# Tuning a minibinder against a flavobacterial thioesterase superfamily protein

The target was a thioesterase superfamily protein from Flavobacteriia, possibly a single domain of it: MIDTKLPVFEKKRTVTASEIDDLNHVNNVVYVQWAADVASEHWQTVGTPEMLENYGWIMLKHCIEYKKAAVLGDEILLRTQVGRATNVRYQRFIEIYNASSMDLLAKTTSDWCAIDKTGKPVKISQEIRDLFETL

The starting design was a 64-residue minibinder: MKKYLVYPVEVEIKKDGKTYKSYDLFVMEKGSNEPKIIIPILDPDISKEEVEKLAKEVLEKLEQ

The two are predicted to dock like this:
């Protein structure tokens, strides 16, 4: 669960026509794409140039709970915060809101693994944890 | 000269008090941290071995 007493990364975006299914609702897989995109943007915002060059992230699994549909032209507020870490996995929370109504549209919990330039898993350093957790 | 990486992601979906499990295939361009395409697998009974085989087939088609 996101704890507003700790740093939260936020991003707004607008629903586009390419994201809408035949029922005029945002396709469910698009929420997963938004979650992955905001996680990447958070990393790109807090990571040092050296970290961004030397490390990447892959999602290992995620749980998503769908609450309410979004439609074309909705303004979306994405909020994300990291959670528990092990040596090899980092938990992330993402909440997706309609920015106008603040209705919760979906929420996710995901596990991520850090990788090096060759795609091999690496341990999550304390320096990386500090960047996500102290800002 | 491979341009892509395709891998399965375990997915748990919750809606209206119901839960089901499946996989998504994440299609990544090399050097990117976000997926280019996410392909949901609509077979709830697919095994990890089967989904890994499917990921390889998708990669082969992308690299043609």
């Amino acid at each position: 669960m996101i704890d507003t007493k700790l740093p939260v990364f936020e991003k707004k975006r607008t629903v586009t026509a390419s994201e809408i299914d035949d029922l005029n609702h945002v396709n469910n897989v698009v929420y997963v794409q938004w979650a992955a995109d905001v996680a990447s943007e958070h990393w790109q915002t807090v990571g040092t140039p050296e970290m961004l060059e030397n490390y990447g992230w892959i999602m290992l699994k995620h749980c998503i709970e769908y609450k309410k549909a979004a439609v074309l032209g909705d303004e979306i507020l994405l909020r994300t915060q990291v959670g528990r870490a092990t040596n090899v996995r980092y938990q992330r929370f993402i909440e997706i809101y309609n920015a106008s109504s603040m209705d919760l549209l979906a929420k996710t919990t995901s596990d991520w693994c850090a990788i090096d330039k060759t795609g091999k898993p690496v341990k999550i350093s304390q320096e990386i944890r500090d960047l996500f957790e102290t800002l | 000269m491979k341009k892509y990486l395709v891998y399965p992601v375990e997915v748990e979906i919750k809606k209206d008090g119901k839960t089901y499990k499946s996989y998504d295939l994440f299609v990544m361009e090399k050097g990117s941290n976000e997926p280019k395409i996410i392909i949901p697998i609509l077979d709830p009974d697919i095994s990890k071995e089967e989904v890994e085989k499917l990921a390889k087939e998708v990669l082969e088609k992308l690299e043609q």

The site had two main parts. Binder strand 1 paired with the target's L60–Y66 strand through backbone hydrogen bonds, while binder strands 2 and 3 and the intervening loop covered a helical face bearing target V29, V32, Q33, A36, D37 and S40.

All structures and binding effects here came from computation, not experiment. Each mutant was built on and compared with the best design so far, called the reference.

## The strand pairing and its neighbors

The first mutant combined E10S and D24V. Binder E10 had made backbone hydrogen bonds with target L60 and H62 and touched K61, while binder D24 grazed target V32 and H62. Introduced together, the substitutions were a predicted improvement, and this mutant became the reference.

S10 kept only the H62 bond and V24 had no steady contact. Binder I13 and F26 reached target I64 and A36, respectively, although the loop lost some contacts. Shedding acidic groups, especially beside nonpolar V32, may have helped, but neither substitution was tested alone.

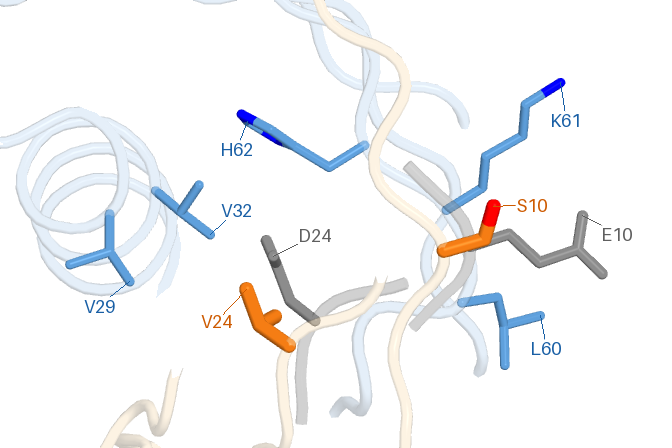
E10S and D24V near target V29, V32 and L60–H62, with old side chains gray, new ones orange and target residues blue. The close-ups each come from a single predicted structure, whose polar contacts are dashed; the text counts only contacts that most of the models share.

Next came E12G with E34Q. Binder E12 had backbone bonds to target H62 and I64 and lay against C63, and binder E34 touched target S40. The pair rendered the binder less potent in the prediction. The backbone bonds and S40 contact survived, but the C63 contact went, as did that between binder I13 and target I64. Glycine's poor strand propensity was a plausible contributor.

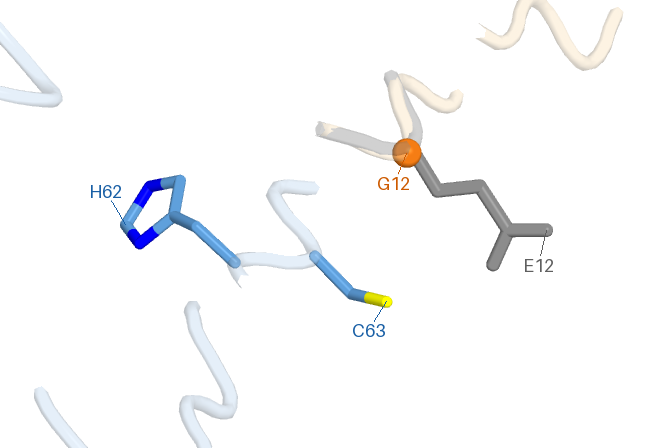
E12G beside target H62 and C63.

E12F alone put an aromatic ring in place of the same glutamate next to target C63. With it installed, the design was expected to be an inferior binder. F12 kept the old contacts and added target K61, so extra contact was not enough. The glutamate's charge may have suited that nearby lysine better.

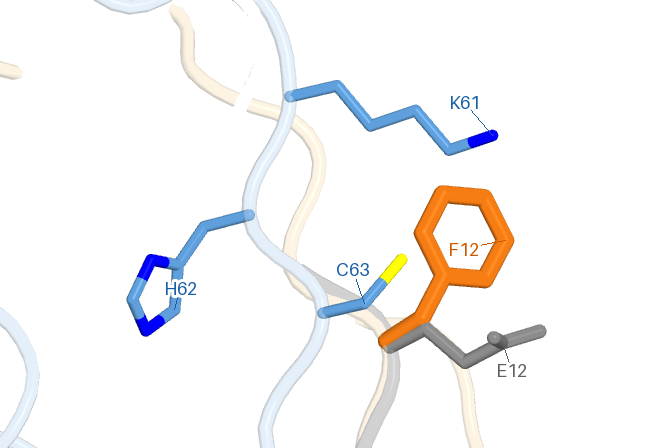
E12F beside target K61, H62 and C63.

V11Q and K15Y changed a valine resting on target H62 and a lysine skimming target Y66. The computed call was weakened binding relative to the reference. Both new residues kept those contacts. Elsewhere, contacts with target K61 and Q33 appeared, while nonpolar ones with I64, A36 and V29 disappeared, perhaps the costlier side of the trade.

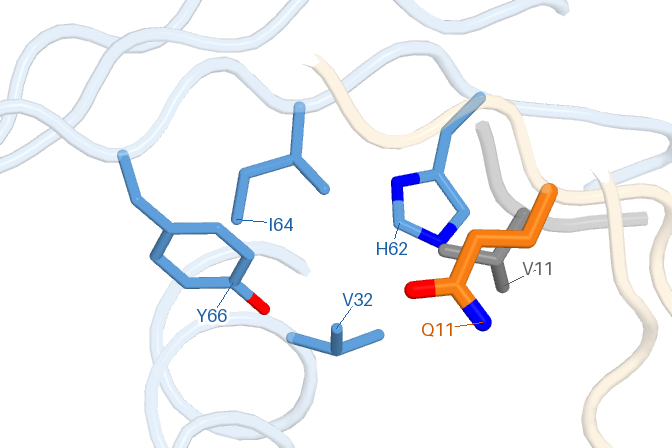
V11Q among target V32, H62, I64 and Y66.

E12F was then paired with N33W, which replaced a loop asparagine that touched target W43 and made a backbone hydrogen bond to S40. Under these substitutions, modelled binding was about the same, and the reference stayed. F12 again touched target K61 and C63, while W33 lay against target G56, I115 and K117. Since E12F alone had lost ground, the tryptophan probably compensated.

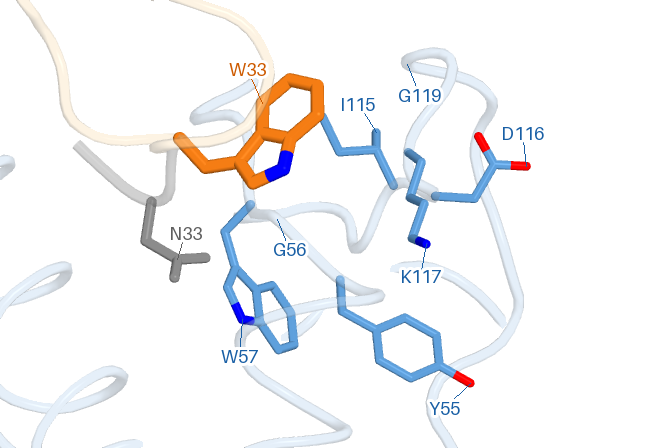
N33W near target G56, W57, I115 and K117.

E12R and K14Q altered both that glutamate beside target C63 and a lysine that paired with target I64 and Y66 and touched E65. In this binder, they were a large predicted setback. The backbone bonds held, but R12 placed a positive charge near target K61. Repulsion was a likely cause, possibly compounded by removing the positive charge next to target E65.

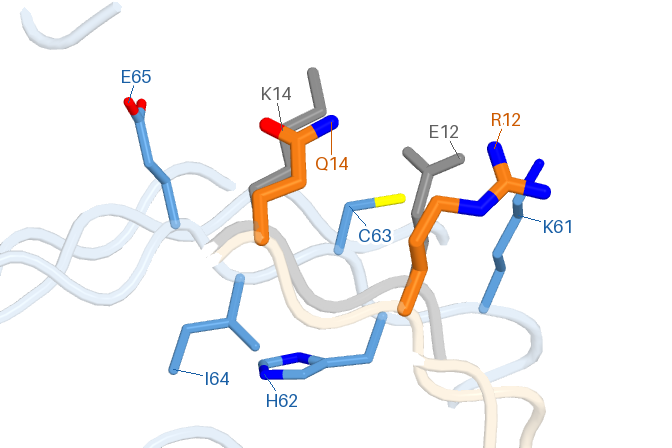
E12R and K14Q along target K61–E65.

## The helical face and the margins of the site

M28W enlarged a strand 2 methionine that only brushed target W57, I58 and I115. It left the binder with lower predicted potency. W28 settled against target G56, and the rigid ring may have fitted this margin less well than a flexible chain.

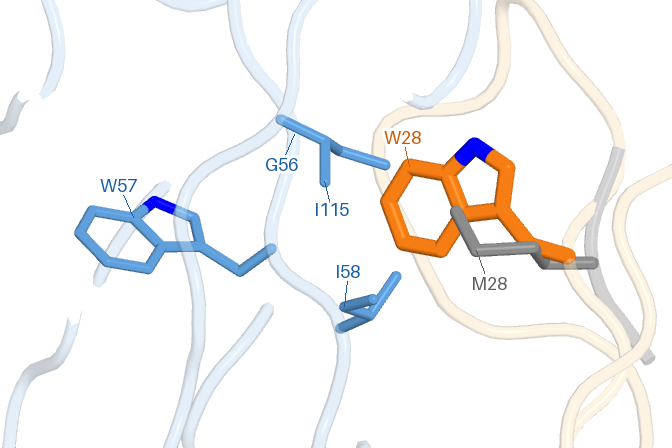
M28W near target G56, W57, I58 and I115.

I38N replaced a strand 3 isoleucine nestled against target V29, V32 and Q33. With asparagine there, the model gave an inferior binder. N38 hydrogen-bonded to Q33 but lost both valines, suggesting that the polar bond could not repay the lost hydrophobic packing.

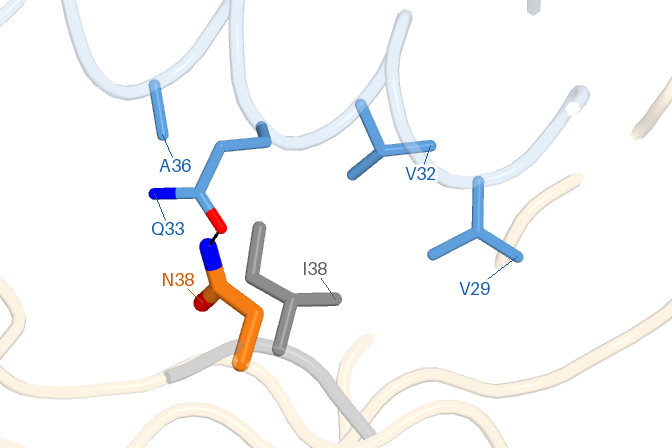
I38N facing target V29, V32, Q33 and A36.

At the end of strand 1, K14L and K15H replaced the lysines beside target E65 and Y66. The prediction for this mutant was weaker binding. Backbone pairing and other contacts were unchanged, so they did not explain it. Lost attraction to the acidic E65 was one possibility.

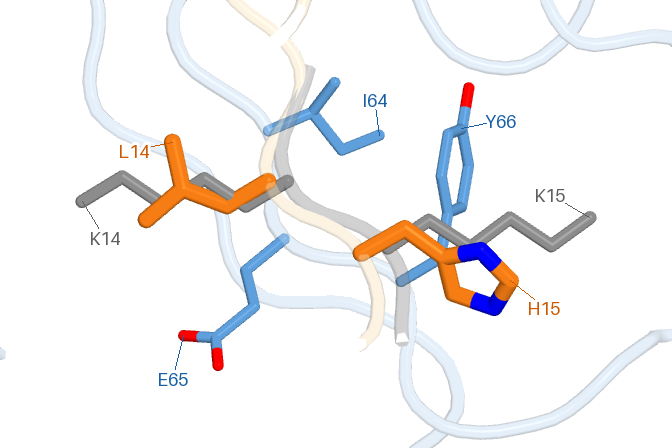
K14L and K15H beside target I64, E65 and Y66.

F26Y came with E34L. Binder F26 had contacted target V32, A36 and M59, and binder E34 had touched target S40. Under this pair, computed binding was worse. Y26 traded its partners for target W112 and L34 had no stable contact, although binder I38 gained a backbone bond to target Q33. A hydroxyl may have been unwelcome in the nonpolar patch, but the leucine could also have been responsible.

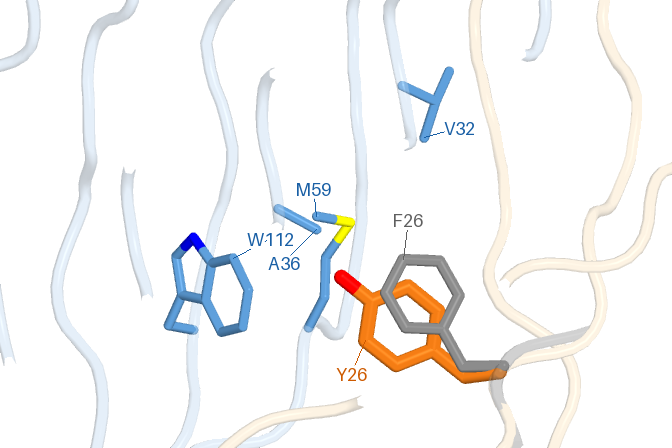
F26Y among target V32, A36, M59 and W112.

P40Y swapped out a strand 3 proline that sat against target V29. On its own, it was a severe setback for predicted binding. The model could not place Y40 reliably, leaving no contacts to interpret. Tyrosine may have been too bulky, or the proline may have shaped the strand.

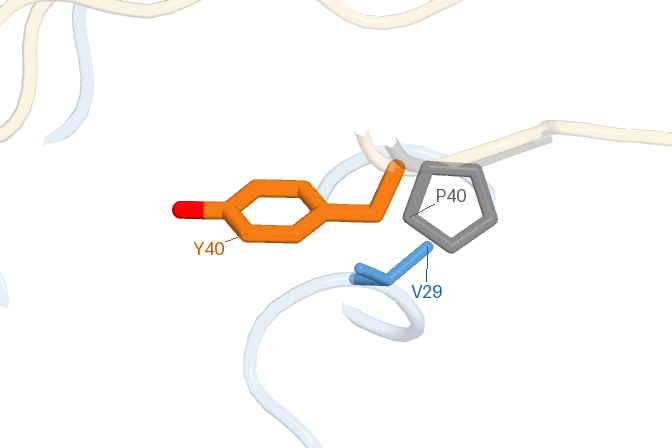
P40Y next to target V29.

## The loop and the sheet's face

E34S shortened the loop glutamate that touched target S40. It made the binder more potent by prediction and was carried into the reference. S34 hydrogen-bonded to target D37, binder N33 bonded to the backbone of target W57, and binder Y7 and S10 gained packing against target M59 and K61. A small hydroxyl probably suited D37 better than another carboxylate. Charge removal might not have been the whole story, since the glutamine and leucine mutants had fared worse, though each carried a second substitution.

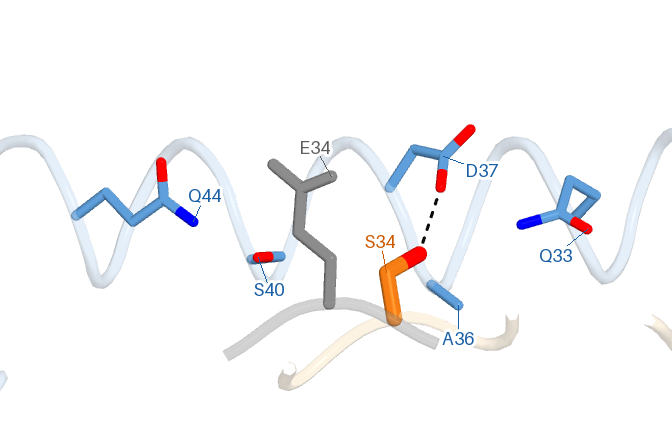
E34S near target Q33, A36, D37 and S40.

Y7Q and V24W followed. Binder Y7 had leaned on target I58 and M59 and bonded to the M59 backbone, whereas binder V24 had no lasting partner. With both installed, the design was predicted to be a superior binder and became the reference. Q7 only skimmed target I58–L60, but W24 reached target V29 and V32. Covering those valines seemed the likelier source of the gain, though no mutant isolated it.

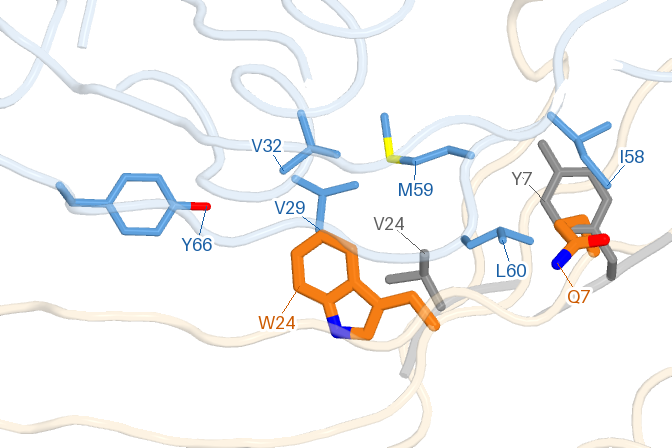
Y7Q and V24W with target V29, V32 and I58–L60.

V9F and I38T changed a valine touching target M59 and K61 and the isoleucine over target V29, V32 and Q33. The computed verdict was weakened binding. F9 contacted target M59, L60 and H62, while T38 kept V29 and bonded to Q33 but lost V32. Binder F26 gained target A36, but binder S10 lost target K61 and binder S34 lost its bond to the target D37 backbone. The echo of I38N suggested a cost for polarity at position 38, without clearing F9.

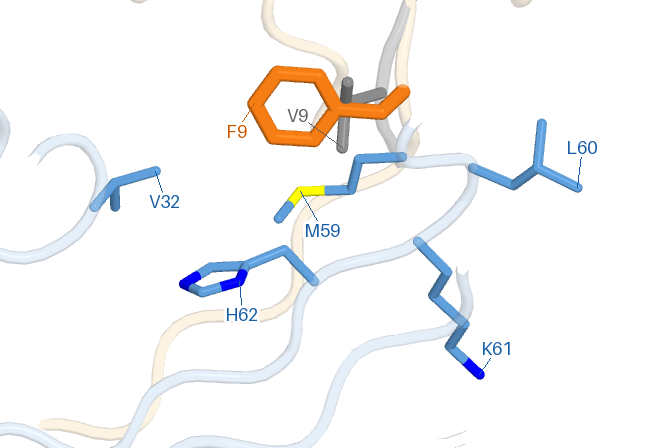
V9F near target V32 and M59–H62.

## Side chains along strand 1

I13M replaced an isoleucine lying against target Y66. Under this substitution, predicted binding was essentially unaffected, so it was not kept. M13 touched target I64 as well as Y66, and its greater flexibility may have cancelled the benefit.

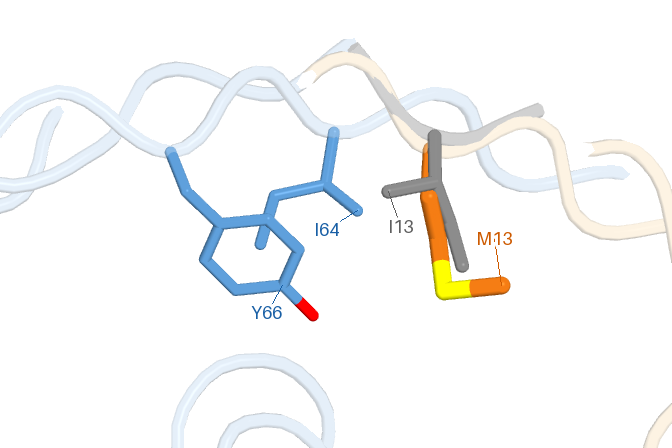
I13M beside target I64 and Y66.

L5F and E12M changed a leucine just within reach of target I58 and the glutamate against target C63. Introduced together, they were roughly neutral in the model, and the reference stood. F5 made fuller contact with I58, and M12 preserved the backbone bonds and C63 contact. Either methionine was tolerated or the phenylalanine offset its cost.

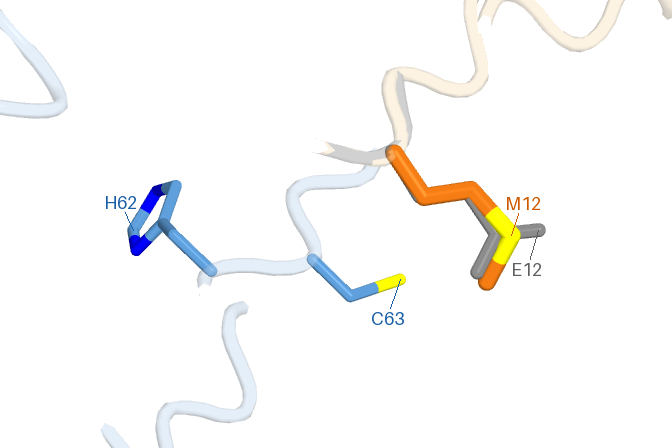
E12M beside target H62 and C63.

## The whole interface

The best design carried Y7Q, E10S, D24W (by way of valine) and E34S. It was predicted to bind far better than the start, with a confidently modelled interface.

Its sequence was: MKKYLVQPVSVEIKKDGKTYKSYWLFVMEKGSNSPKIIIPILDPDISKEEVEKLAKEVLEKLEQ

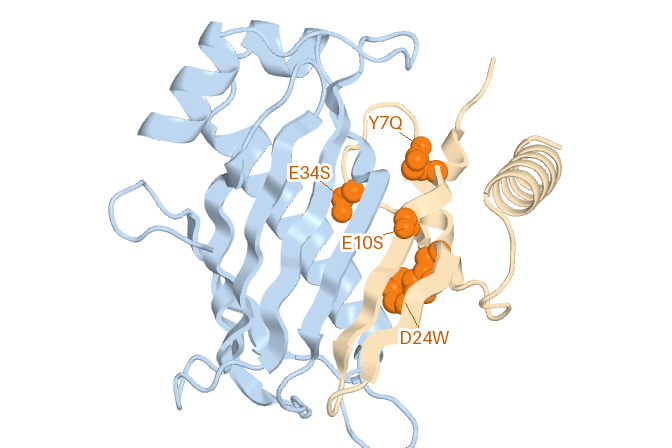
The final complex, with the target pale blue, the binder pale orange and side chains that differ from the start as orange spheres.

The predictions favored a binder strand whose positions 10, 12 and 14 paired with the backbone of target L60, H62, I64 and Y66, flanked by nonpolar binder V9 and I13. Binder E12 near target K61 and binder K14 near target E65 were the safest choices, although methionine at 12 was tolerated alongside L5F. On the helical face, they favored hydrophobic binder W24, F26 and I38 over the target's V29, V32 and M59 patch, plus a small hydrogen-bonding residue at binder position 34 facing target D37.

They disfavored a polar residue at binder position 38, bulky aromatics at 28 or 40, and phenylalanine alone at 12. On the less direct evidence of paired substitutions, they also argued against glycine or arginine at 12, glutamine at 11, tyrosine at 26 and giving up the lysine at 14.